Researcher: The target is the Cupin 2 conserved barrel domain protein from Paraburkholderia atlantica.

Target sequence: MSNLTHDARATVIKVRPEREMATMQRLPYFVGISARTAGTTSLSMYMVVVPPGGHAEPHYHADYETAIYMLEGRIETRYGPGLRESVITGPGDFLFIPPGVPHQPFNLDANAAARAIVARNQANEHERVVPYDPSVDA

Starting minibinder: MEETLKLAKKFIEYLEKKGTKASLGYAKTVSRHYDMIKEKPTQNRIDNFFEVKDFIIEKMGLDDFLKMVN

Modeller: All structures and binding outcomes here are computed predictions, not measurements.

Researcher: What does glutamine in place of the binder's Tyr26, in helix 2, do?

Modeller: Predicted affinity holds level, so tyrosine stays. Tyrosine hydrogen-bonds to the backbone of target Ala110 and glutamine to that of Leu108, apparently an even trade.

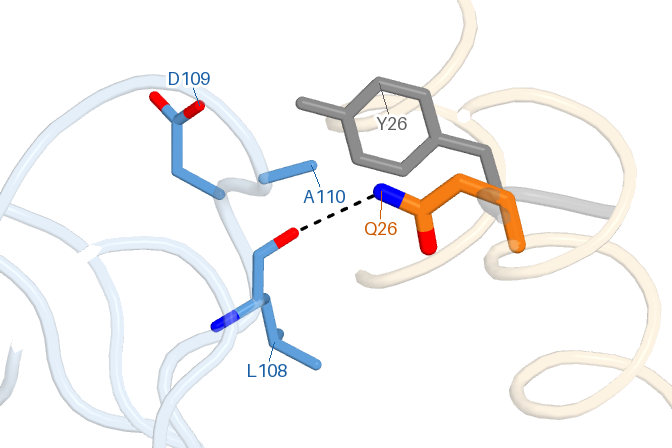
Glutamine in place of Tyr26 near target Leu108 and Ala110, with the old side chain gray, the new one orange and target residues blue. The close-ups each come from a single predicted structure, whose polar contacts are dashed; the description keeps to bonds found in a majority of the models.

Researcher: And serine in place of Asn48, in helix 3?

Modeller: Predicted affinity rises, and this becomes the best design so far. Serine keeps the hydrogen bond to target Ser86's backbone but gives up contact with its side chain and with Ile88. Other bonds shift, with binder Asn44 reaching target Glu85, so a smaller residue may let its neighbours settle better.

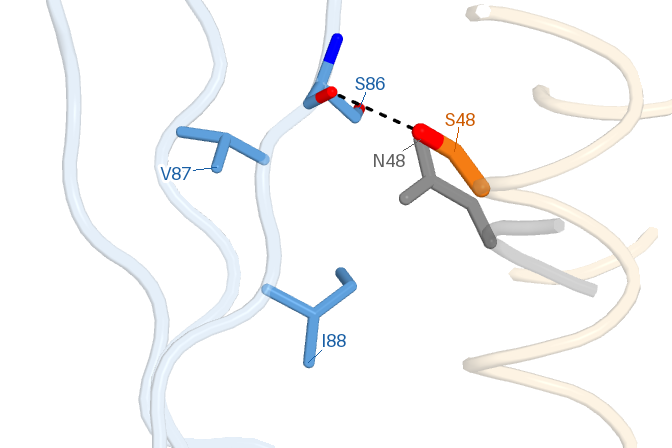
Serine in place of Asn48, beside target Ser86 and Ile88.

Researcher: What about tryptophan in place of Arg32, in helix 2?

Modeller: It is predicted to stabilize the complex and is carried forward. Arginine forms a salt bridge with target Glu76 but lies close to the target's positive Arg78. Tryptophan rests against Arg78, Arg84 and Ser86. Its broad, neutral ring probably covers these arginines without the repulsion.

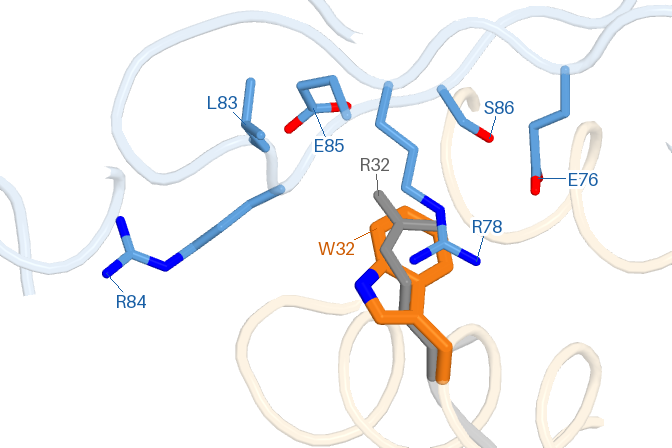
Tryptophan in place of Arg32, among target Glu76, Arg78, Arg84 and Ser86.

Researcher: How does leucine in place of Arg45, in helix 3, fare?

Modeller: It scores below the best design so far and is set aside. Arginine lies against target Arg84 and Glu85, pairing with the latter's charge, whereas leucine only grazes Arg84. Losing that salt bridge is a likely cost.

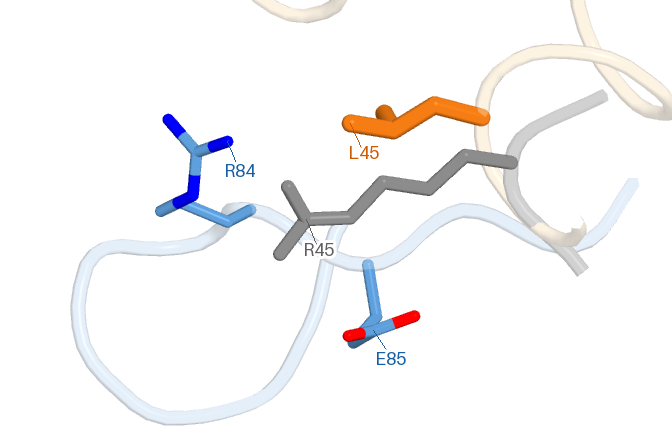
Leucine in place of Arg45, near target Arg84 and Glu85.

Researcher: And tryptophan in place of Val52, in the same helix?

Modeller: Predicted affinity falls sharply. Valine sits against target Ile88, where tryptophan may be too bulky, but this candidate has no reliable bound structure to confirm that.

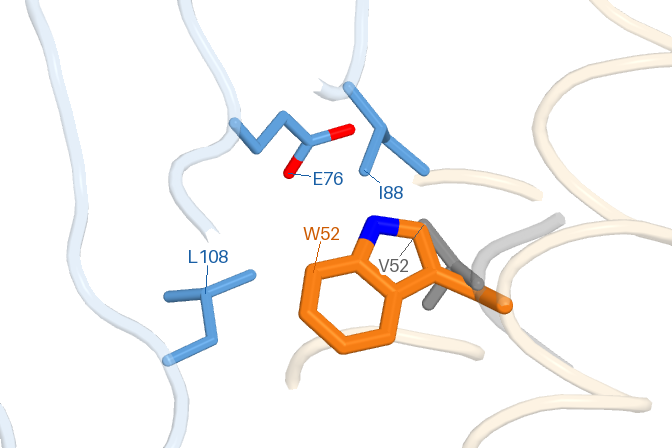
Tryptophan in place of Val52, with target Glu76, Ile88 and Leu108.

Researcher: What happens with phenylalanine in place of His33, in helix 2?

Modeller: It is expected to hurt badly. Histidine hydrogen-bonds to target Glu76, which phenylalanine's ring cannot do. That carboxylate may need a polar partner, though the new binding arrangement is too uncertain to read.

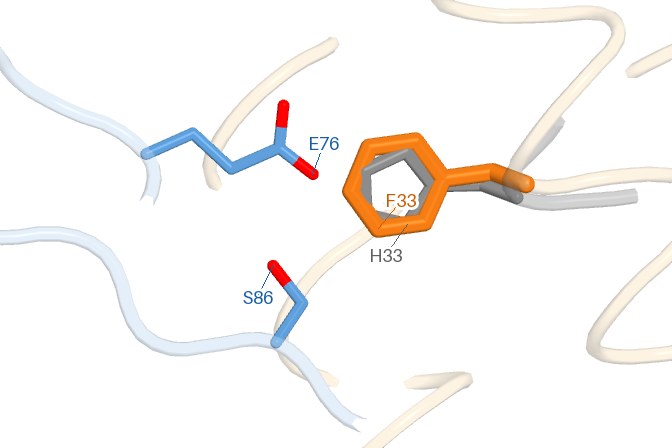
Phenylalanine in place of His33, with target Glu76 and Ser86.

Researcher: Suppose helix 2 takes both glutamine in place of Tyr26 and arginine in place of Met36?

Modeller: The pair is predicted to destabilize the complex. Position 26 still bonds to the backbone of target Leu108, and position 36 still touches target Arg84. A positive charge beside Arg84 could be unfavorable, but that change is not tested alone.

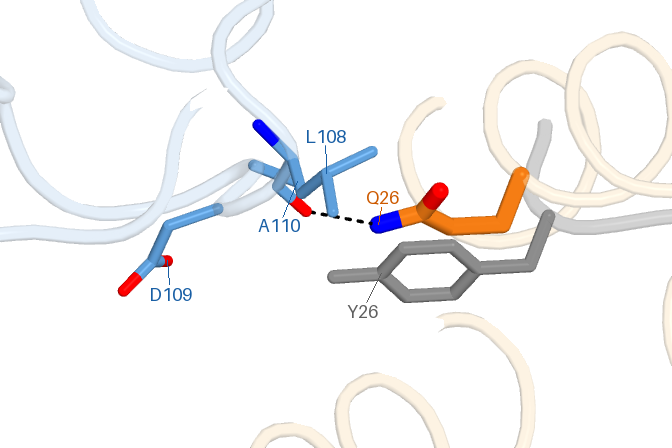
Glutamine in place of Tyr26, beside target Leu108, Asp109 and Ala110.

Researcher: And alanine in place of Ser23, also in helix 2?

Modeller: This candidate scores far below the best design so far. Neither residue makes lasting contact with the target, and binder Glu39 even gains a salt bridge to target Arg84. The contacts do not explain the drop.

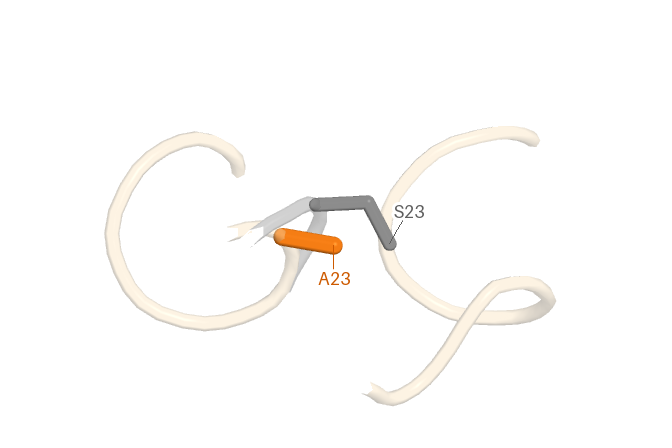
Alanine in place of Ser23, with no target residue near enough to draw.

Researcher: What about lysine in place of Trp32, together with asparagine in place of Ser48?

Modeller: Predicted affinity falls steeply, and the binder cannot be placed with confidence. The pair removes the ring lying on target Arg78 and Arg84 and the serine bonded to target Ser86. Renewed charge repulsion and extra bulk may both contribute, but their effects cannot be separated.

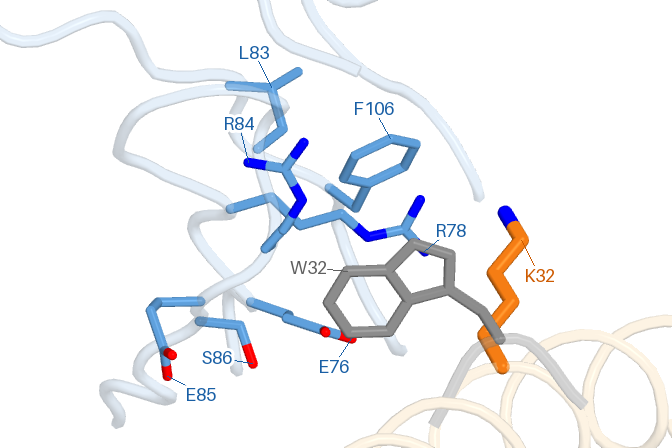
Lysine in place of Trp32, with target Glu76, Arg78, Arg84 and Ser86.

Researcher: How about isoleucine in place of Thr29, in helix 2, with asparagine in place of Gly61, in a loop?

Modeller: Predicted affinity is about the same, so neither is kept. Threonine brushes target Glu76, Arg78 and Leu108, while isoleucine settles against Leu108. Position 61 has no steady target partner either way.

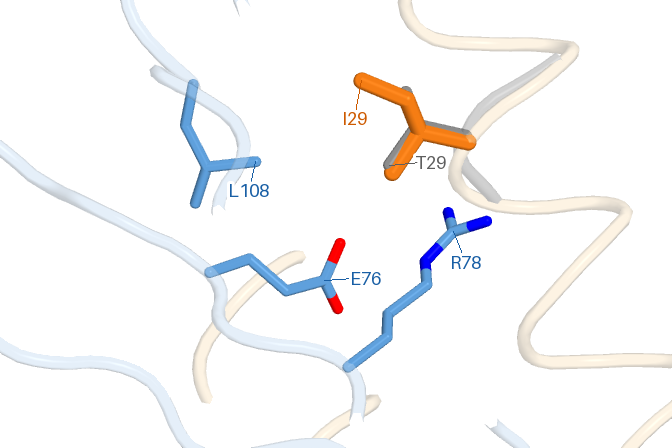
Isoleucine in place of Thr29, near target Glu76, Arg78 and Leu108.

Researcher: And aspartate in place of Glu51, in helix 3?

Modeller: It scores level with the best design so far, and glutamate stays. Both lean on target Ile88, so that contact seems to tolerate a shorter acid.

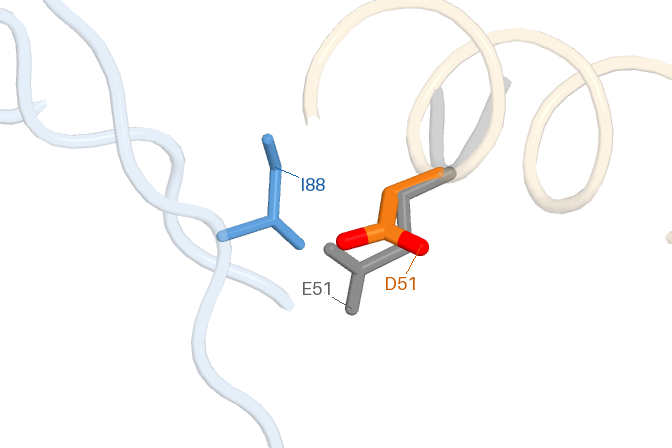
Aspartate in place of Glu51, beside target Ile88.

Researcher: What does leucine in place of both Val52 and Phe55, in helix 3, do?

Modeller: It is predicted to destabilize the complex greatly. Position 52 still meets target Ile88, but where phenylalanine spans target Arg74, Leu108 and Asp109, leucine reaches only Arg74. Hydrogen bonds to target Ser86 also disappear. Lost ring coverage, crowding at 52, or both could be responsible.

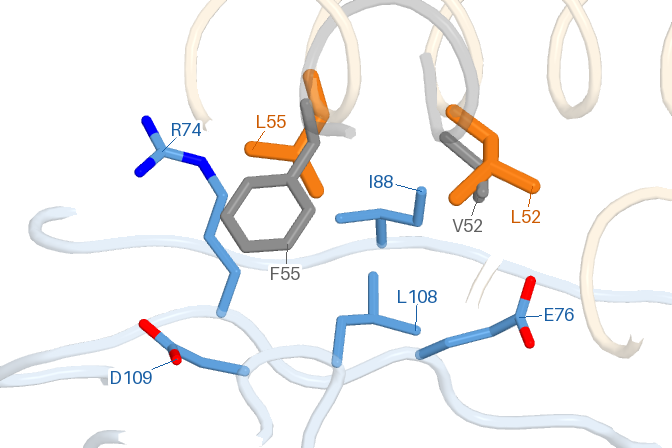
Leucine in place of Val52 and Phe55, with target Arg74, Ile88, Leu108 and Asp109.

Researcher: And threonine in place of Ser48?

Modeller: Predicted affinity hardly moves, so serine remains. Threonine loses serine's hydrogen bonds to target Ser86 and only skims Ser86 and Ile88. This suggests that compactness matters more here than those bonds.

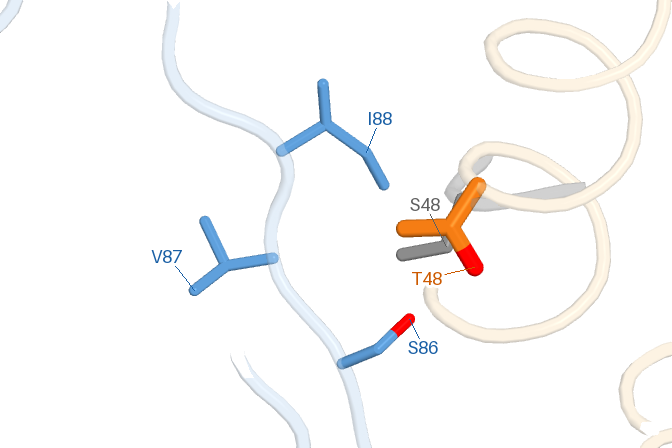
Threonine in place of Ser48, near target Ser86 and Ile88.

Researcher: What about alanine in place of Thr42, in a loop, plus arginine in place of Asn44, in helix 3?

Modeller: Together they are expected to hurt. Alanine drops a faint contact with target Glu85. Asparagine hydrogen-bonds to Glu85 and the Ser86 backbone, whereas arginine merely grazes target Tyr79 and Glu85. The missing bonds are a plausible cause, though neither change is isolated.

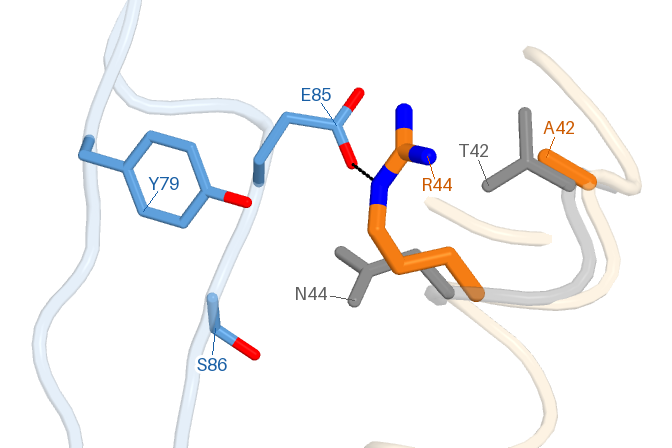
Alanine in place of Thr42 and arginine in place of Asn44, with target Tyr79, Glu85 and Ser86.

Researcher: And tyrosine in place of Gly25, in helix 2, with leucine in place of Arg45?

Modeller: This candidate scores above the best design so far, and both changes are carried forward. Glycine has no steady target contact, but tyrosine lies against target Gly53 and Ala110 and hydrogen-bonds to the Asn107 backbone. Binder Tyr26 also settles onto target Asp109 and Ala110. Leucine again forfeits the salt bridge to target Glu85. Since it is expected to hurt on its own, the gain most likely comes from tyrosine reaching new surface.

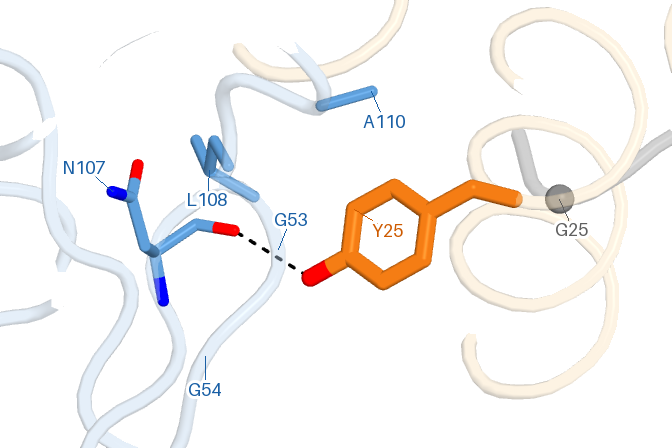
Tyrosine in place of Gly25, among target Gly53, Asn107 and Ala110.

Researcher: How does glutamate in place of Trp32 fare?

Modeller: Predicted affinity falls, so tryptophan stays. Glutamate forms a salt bridge with target Arg78 but loses the ring's contact with Arg84 and Ser86. Broad coverage appears to be worth more here than a matching charge.

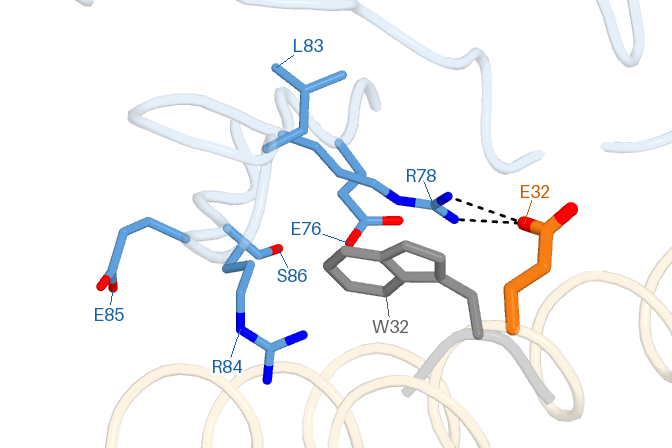
Glutamate in place of Trp32, near target Arg78, Arg84 and Ser86.

Researcher: Which design is best overall?

Modeller: The one carrying Tyr25, Trp32, Leu45 and Ser48. It scores far above the start, with a confidently predicted interface.

Final sequence: MEETLKLAKKFIEYLEKKGTKASLYYAKTVSWHYDMIKEKPTQNLIDSFFEVKDFIIEKMGLDDFLKMVN

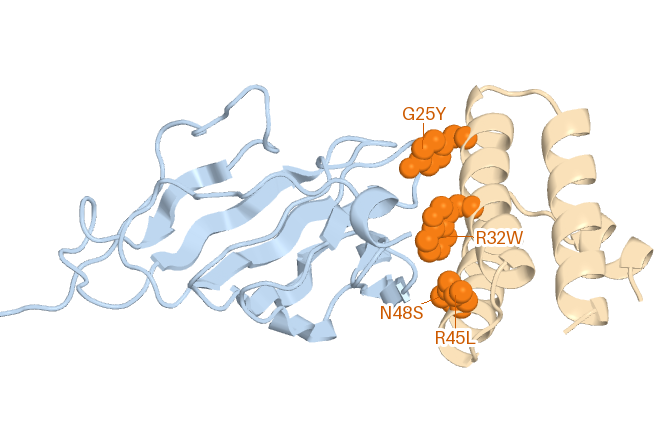
The whole final complex, with the target pale blue, the binder pale orange and the changed side chains as orange spheres.

Researcher: What does this target want from a binder?

Modeller: The predictions favor aromatic coverage: binder Tyr25 by target Gly53 and Ala110, Trp32 across target Arg78 and Arg84, and probably Phe55 over target Arg74, Leu108 and Asp109. They also favor keeping polar partners, with His33 facing target Glu76 and, less certainly, Asn44 facing the target's Ser86 backbone. Compact residues suit binder positions 48 and 52, while 26 tolerates glutamine and 51 aspartate.

They disfavor a charge of either sign at 32, tryptophan at 52, phenylalanine at 33, possibly arginine at 36 and, for unclear reasons, alanine at 23. Although the final design carries Leu45, the direct comparison favors arginine there, paired with target Glu85.